Researcher: How does a small helical binder grip a surface crowded with arginines, whose charged tips sit on long, partly greasy stems? That is the problem at this site on the head-tail adaptor protein from Kiloniella.

The target sequence, possibly one domain of the protein, is MNKGRLRERISLQELSLVSDGGGGQTETWGEVAKVWANVKPLSGREQITADKEASTTLYRIKIRSRGISSSWRVVWGSKILNIREILEGDSSERYLFFNAELGAAT

The starting minibinder is SPEAERIRRAARFFYREYKAGRLSADQYQEVGHLADRAEEAGDLEGILREHPQYADLFRRAFRVEDARLNQ

The predicted pose of the binder on its target:
């Protein structure tokens, strides 16, 4: 998991519920941070191993170590990736790996 | 290489400084990215020449990590 340079720019986003003034709420995604990442789609075999129940493409994402939450999402260009499994960092404490599932196009 | 290893030690120093709150999240991302580029290019001096605002931070990382290595 040490391959892959951090050449992509991604946005890590957190969901907020904001009152709409009419008794309801709207979902608003706020950016927590922009970070450099490596983003690689998992192969069919890797995807089955990682999450048998994933319904769309899983991506393995590598970033520099920091706190993240599985409730956040990733925005990468036009793609929205929903964070799934957070993997342990490497033994050097330098990088964090996680899986994120491509969301439905809207 | 000895230079790559020194750079890797500096990157771990940056992570510790970030966890301690002495580097902002933005600074941490930037210096870590520069460390990656320096390691890949094999040219730390060139990278720091392009980014002199971080030269002192790298120097401190090397001083601290070199001292830890000699314990």
């Amino acid at each position: 998991m040490n391959k892959g340079r951090l050449r992509e720019r991604i946005s890590l986003q957190e969901l907020s519920l904001v009152s709409d003034g009419g008794g309801g709420q709207t979902e608003t995604w706020g950016e927590v941070a922009k970070v450099w990442a490596n983003v690689k789609p998992l192969s069919g075999r890797e995807q089955i191993t990682a999450d048998k129940e994933a319904s769309t493409t899983l991506y393995r994402i590598k970033i520099r170590s920091r706190g993240i939450s599985s409730s956040w999402r990733v925005v990468w260009g036009s793609k929205i990736l929903n964070i799934r499994e957070i993997l342990e960092g490497d033994s050097s404490e330098r990088y964090l790996f996680f899986n994120a599932e491509l969301g439905a196009a809207t | 290489s000895p230079e790559a290893e020194r750079i890797r030690r500096a990157a771990r120093f940056f992570y510790r400084e970030y966890k301690a709150g002495r580097l902002s999240a933005d600074q941490y991302q930037e210096v870590g990215h520069l460390a990656d580029r320096a390691e890949e290019a094999g040219d730390l001096e060139g990278i720091l020449r392009e980014h002199p605002q971080y030269a002192d931070l790298f120097r401190r990382a090397f001083r601290v990590e070199d001292a830890r290595l000699n314990q």

Modeller: Every structure and outcome here is computed, with no affinity measured. The binder's first helix faces target loop residues S65, R66, E93 and R94. Its second meets the target's strand residues V35, W36 and R64, and its loop residue R5.

Researcher: The first step is G32A, in the binder's second helix. The glycine's backbone hydrogen-bonds to target R64.

Modeller: Predicted affinity decreases sharply, and no reliable pose emerges. The helix may lie so close to target R64 that even a methyl group is awkward. The starting design stays.

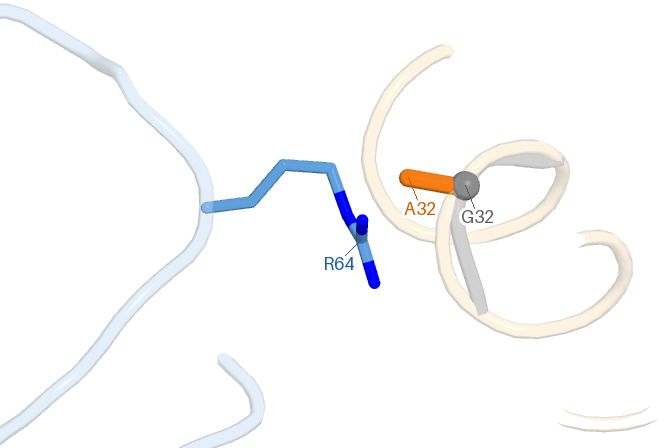
G32A beside target R64, overlaid on the earlier pose, with the old side chain gray, the new one orange and target residues blue. The close-ups each come from a single predicted structure, whose polar contacts are dashed; the discussion ignores those that don't recur across predictions.

Researcher: One turn along, binder D36 forms salt bridges with target R64 and R94. What about D36R?

Modeller: A large predicted loss, with no dependable placement. Putting a positive charge between those arginines probably turns attraction into repulsion.

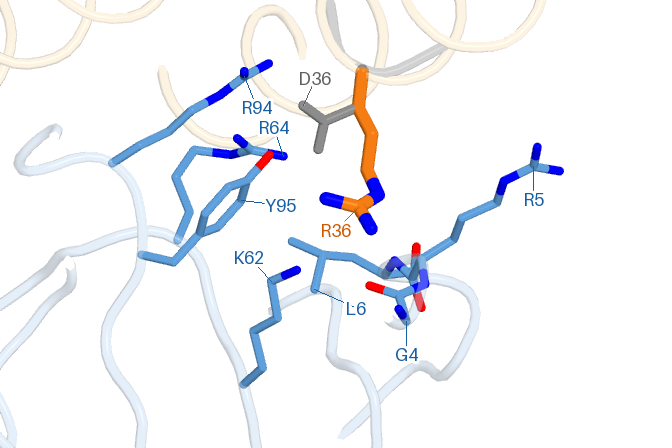
D36R overlaid on the earlier pose, near target R5, R64 and R94.

Researcher: Next come Y15K and E40K together. Binder Y15, in the first helix, rests against target S65 and E93, while binder E40, in the second, pairs with target R5.

Modeller: The pair underperforms badly in silico and finds no convincing pose. Extra positive charge plausibly suits this surface poorly, though neither lysine can be blamed separately.

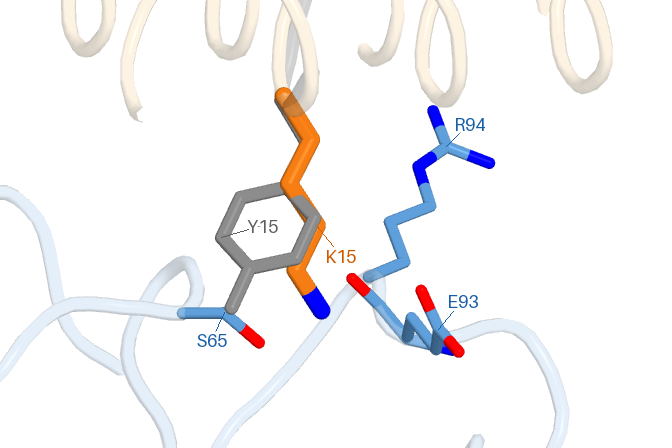
Y15K overlaid on the earlier pose, with target S65, E93 and R94.

Researcher: And Y28T? This second-helix tyrosine lies against target R64 and hydrogen-bonds to the backbone of target S65.

Modeller: Predicted affinity falls steeply, leaving the pose uncertain. Threonine keeps a hydroxyl but is probably too short to reach that backbone or cover the arginine.

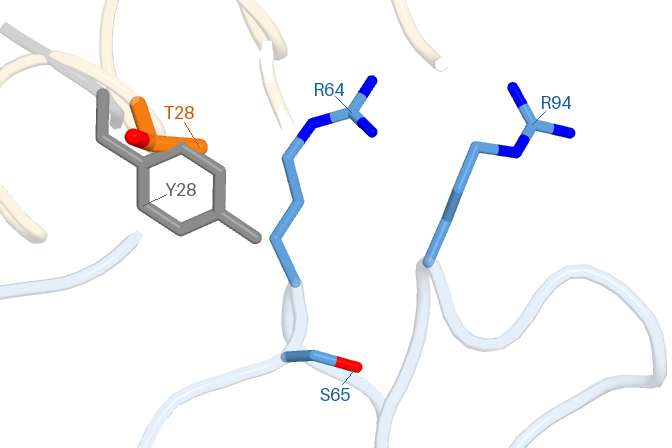
Y28T with target R64, S65 and R94.

Researcher: Suppose Q29V is combined with D36E. Binder Q29, in the second helix, touches target V35, and binder D36 bridges the two target arginines.

Modeller: The predicted loss is large, and the binder has no settled position. Valine gives up a polar group and glutamate moves the charge outward, so either could be responsible.

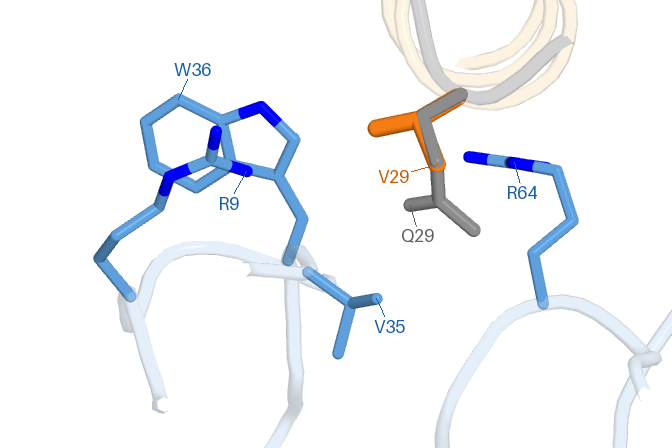
Q29V overlaid on the earlier pose, with target R9, V35, W36 and R64.

Researcher: Binder A35, also in the second helix, has no consistent target contact. How does A35W fare?

Modeller: It underperforms by a wide margin in silico, without a trustworthy pose. The contacts don't explain this, although tryptophan may simply not fit.

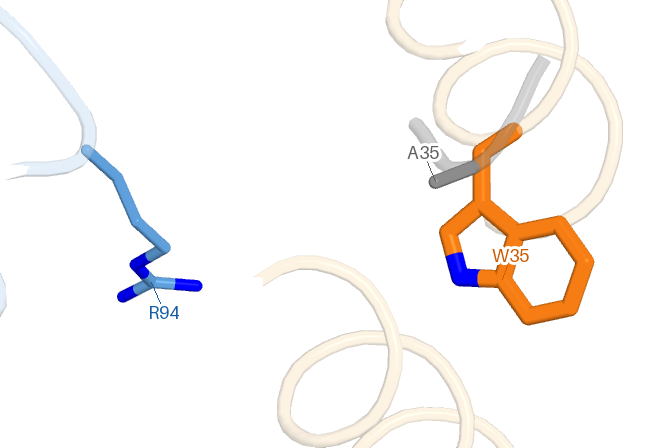
A35W with target R94.

Researcher: In the binder's first helix, A11 only grazes target R94. What does A11W do?

Modeller: Predicted affinity decreases greatly, and no clear binding mode remains. A rigid double ring may be too much for the space beside that arginine.

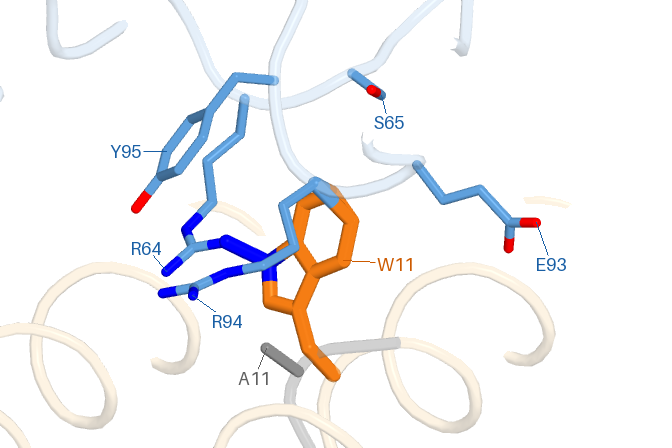
A11W with target R64, E93 and R94.

Researcher: What about R8F with A11I? Both original first-helix residues just brush target R94.

Modeller: A heavy predicted loss, with no reliable complex to inspect. Isoleucine's branching near the backbone might sit badly, but the phenylalanine could equally be the cause.

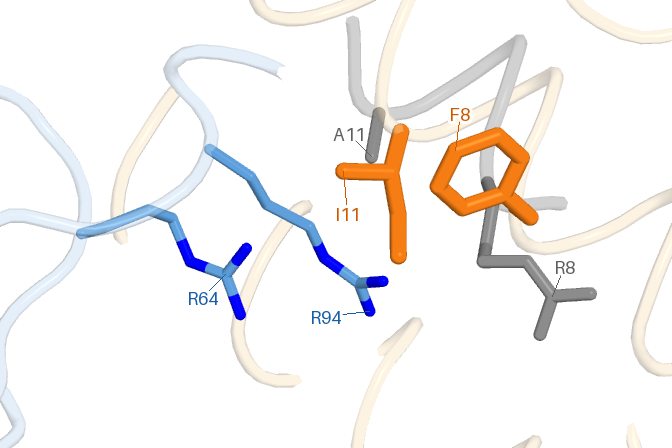
R8F and A11I with target R64 and R94.

Researcher: Binder H33, in the second helix, leans on target W36. The next step is H33Y.

Modeller: It strongly underperforms in silico, and its placement is unresolved. The fit against that tryptophan may depend on histidine's smaller ring or its nitrogens. The starting design is still the best design so far.

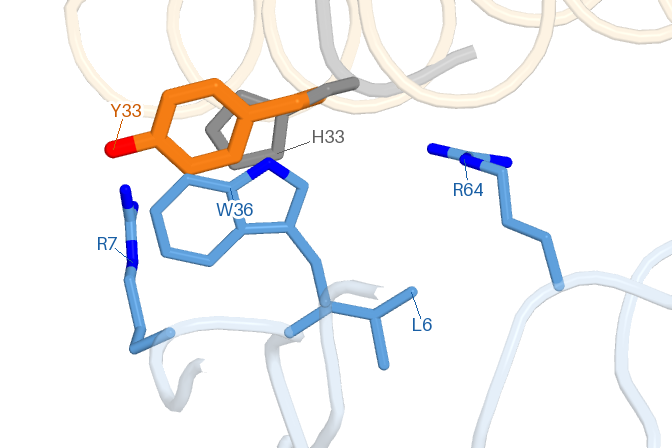
H33Y with target L6, R7, W36 and R64.

Researcher: Now take A11L with Q29E. Binder A11 skims target R94, and binder Q29 sits against target V35.

Modeller: Predicted affinity increases, and both substitutions carry forward. Binder L11 packs against target R94, while binder E29 touches target V35 and W36 and hydrogen-bonds to the latter's backbone. Leucine may cover the arginine's stem while the acid anchors the strand, but their shares are unknown. The gain comes despite binder R8 now lying near the like charge of target R94.

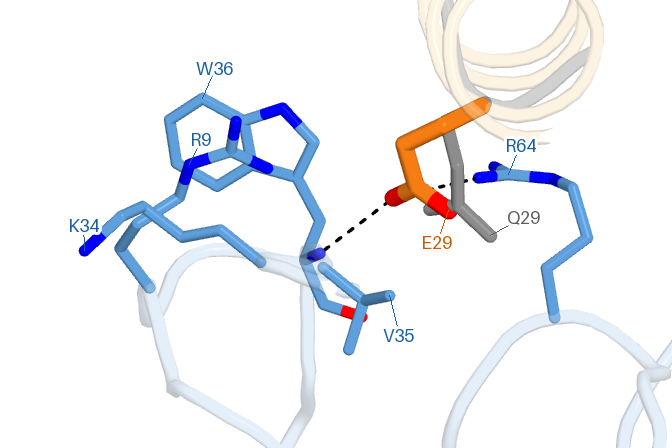
Q29E with target R9, V35, W36 and R64.

Researcher: On this new background, what does G32A do? The glycine still has its backbone hydrogen bond to target R64.

Modeller: A predicted loss, so glycine stays. This time there is a pose: binder A32 keeps the bond and presses against target R64, and binder E29 gains a salt bridge to target R9. However, binder Y15 shifts from target S65 toward E93 and R94, and binder Y18 leaves target R66. The methyl seems to nudge the binder out of its preferred seat.

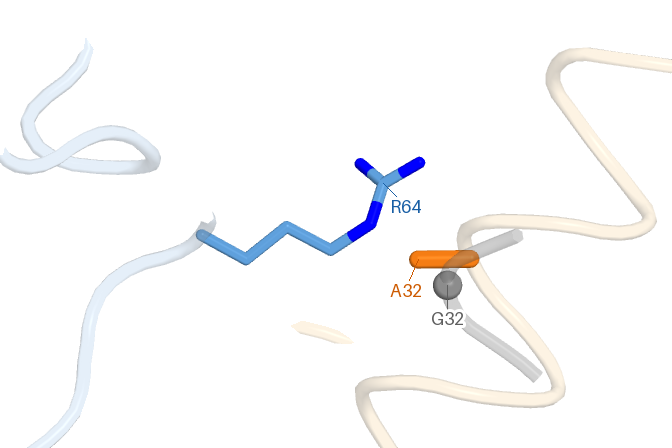
G32A with target R64.

Researcher: Then consider Y18W with E29Q. Binder Y18, in the first helix, touches target R66, and binder E29 holds the target's V35 and W36.

Modeller: That underperforms the best design so far in silico. Binder W18 contacts target S65 and R66, but binder Q29 leaves its strand for the backbone of target R64 and S65, and binder Y28 loses its bond to target S65. This hints that the acid matters, though the tryptophan confounds the comparison.

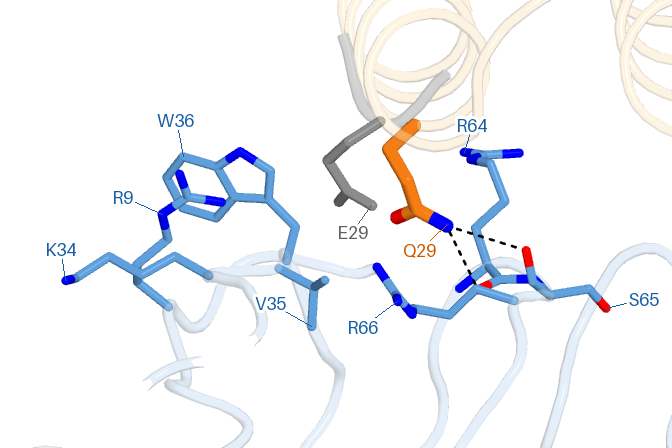
E29Q with target V35, W36, R64 and S65.

Researcher: What if G32A comes with D43Q? Binder G32 bonds to target R64, whereas D43, in a binder loop, has no lasting contact.

Modeller: Predicted affinity decreases. Binder Q43 makes no steady contact either, and binder Y15 and Y18 shift as they do with G32A alone, so alanine is the likely cause.

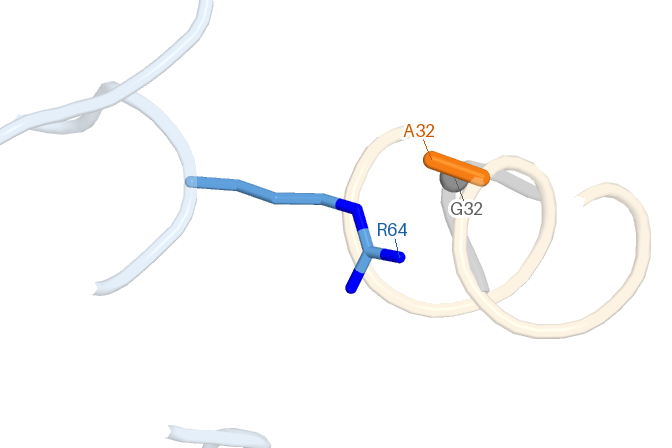
G32A with target R64.

Researcher: In the best design so far, binder Y15 rests on target S65. What happens with Y15F?

Modeller: It outperforms in silico and is kept. Binder F15 lies against target E93 and R94, suggesting that without the hydroxyl the ring settles better along their stems. Binder E29 gains a salt bridge to target R9, binder H33 hydrogen-bonds to target W36, and binder R8 no longer crowds target R94. In exchange, binder Y28 loses its bond to target S65, and binder D36 its bridge to target R94.

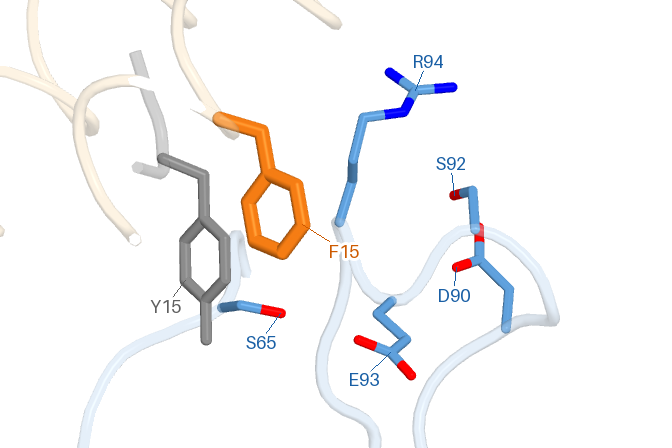
Y15F with target S65, E93 and R94.

Researcher: Next are E29M and H33F. Binder E29 engages target R9, V35 and the W36 backbone, and binder H33 both touches and hydrogen-bonds to target W36.

Modeller: A large predicted loss, with no credible pose. Neither replacement can reproduce those polar bonds, so hydrophobic contact alone is probably insufficient here.

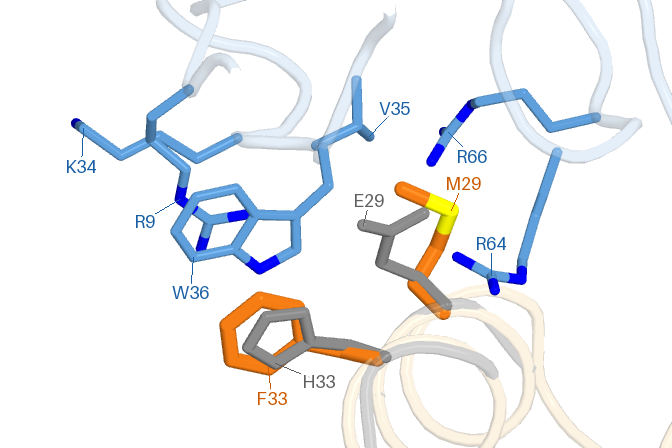
E29M and H33F overlaid on the earlier pose, with target R9, V35 and W36.

Researcher: How about F15Y with H33E? Binder F15 lies along target E93 and R94, and binder H33 against target W36.

Modeller: Predicted affinity drops a long way. Binder Y15 returns to target S65, binder E33 trades target W36 for salt bridges with R5 and R64, and binder E29 loses target R9. The new charge pairs apparently cannot make up for the ring contacts given up.

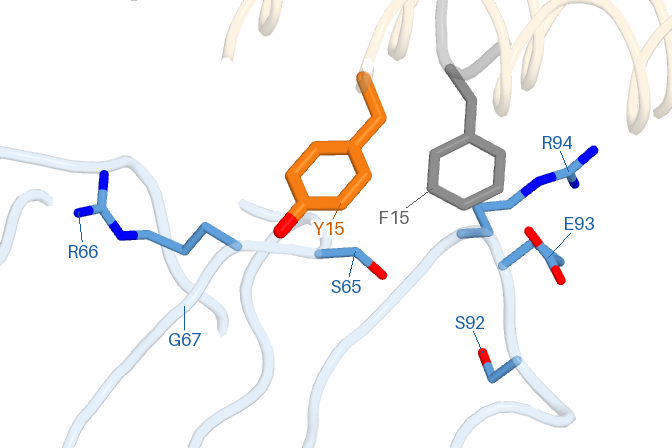
F15Y with target S65, E93 and R94.

Researcher: Take Y18H with H33Y. Binder Y18 now only skims target S65, R66 and G67, while binder H33 holds target W36.

Modeller: This underperforms severely in silico and yields no firm pose. H33Y alone gives a similar result on the starting design, so it may suffice to explain this one. The effect of Y18H is unknown.

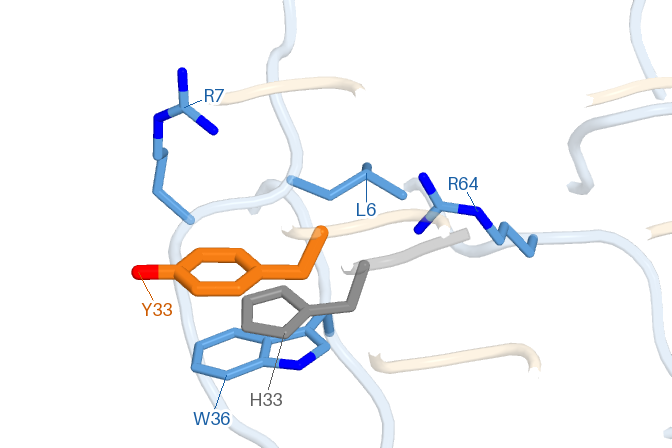
H33Y with target L6, R7, W36 and R64.

Researcher: And F15E with Y28W? Binder F15 covers target E93 and R94. Binder Y28 touches target R64 and now hydrogen-bonds to the backbone of target R94.

Modeller: The predicted loss is large, and the pose is undetermined. Glutamate would replace a ring with an acid beside target E93, and tryptophan adds bulk while removing the hydroxyl. Either might disrupt the fit.

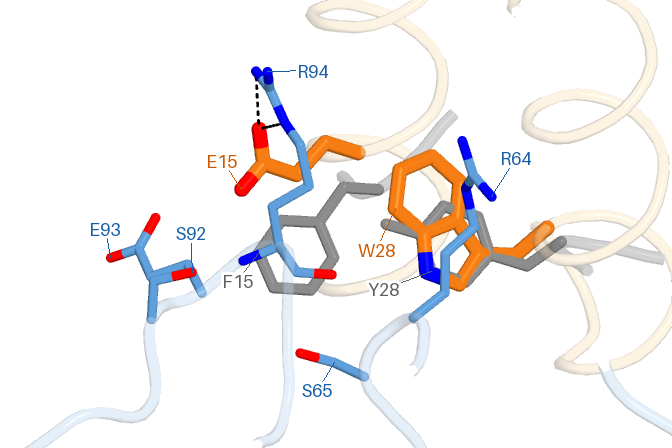
F15E and Y28W with target R64, E93 and R94.

Researcher: What about E29D with E40L? Binder E29 contacts target R9, V35 and W36, and binder E40 forms salt bridges with target R5 and R7.

Modeller: A predicted gain, and both are kept. Binder D29 preserves the salt bridge, packing and backbone bond, perhaps with less flexibility to give up. Binder L40 hardly reaches target R5, and binder H33 loses its hydrogen bond to target W36. The contacts don't explain the gain, and neither substitution can be credited alone.

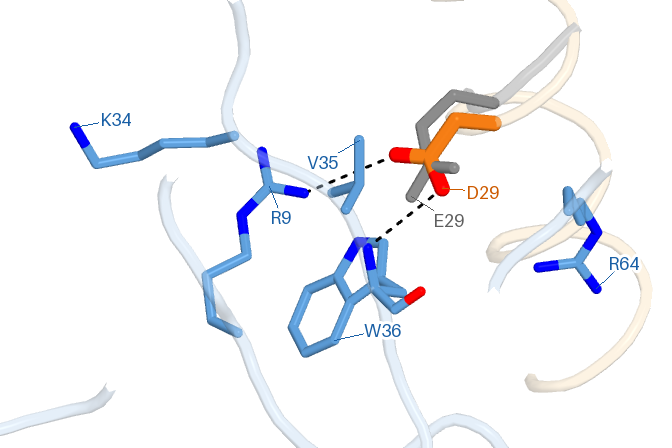
E29D with target R9, V35 and W36.

Researcher: Which design is best overall?

Modeller: That last one, which carries A11L, Y15F, Q29D and E40L. It far outperforms the start in silico, with a confidently predicted interface.

Its sequence is SPEAERIRRALRFFFREYKAGRLSADQYDEVGHLADRAELAGDLEGILREHPQYADLFRRAFRVEDARLNQ

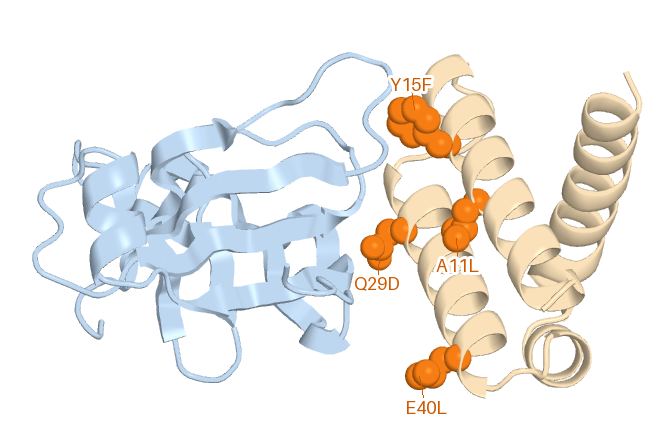
The final complex, with the target pale blue, the binder pale orange and side chains differing from the start as orange spheres.

Researcher: So what does this target want from a binder?

Modeller: The predictions favor a close-fitting second helix. Around target R64, that means binder G32 for room, Y28 for packing and a backbone hydrogen bond, and D36 for a salt bridge. Binder position 29 suits an acid that reaches target R9 and the W36 backbone, and position 33 suits histidine against target W36.

On the first helix, they favor phenylalanine at 15 against target E93 and R94. Leucine at 11 is compatible, though never tested alone. In the final model, binder R12 also touches target R94, binder Y18 touches target S65, and binder A25 and D26 meet target R66, the aspartate through a salt bridge.

They disfavor a side chain at binder position 32, positive charge at 36, tryptophan at 11 or 35, and replacing the rings at 28 and 33. Acids appear useful only in particular places: the one at 40 can go, and the design with one at 33 loses predicted affinity despite its new salt bridges.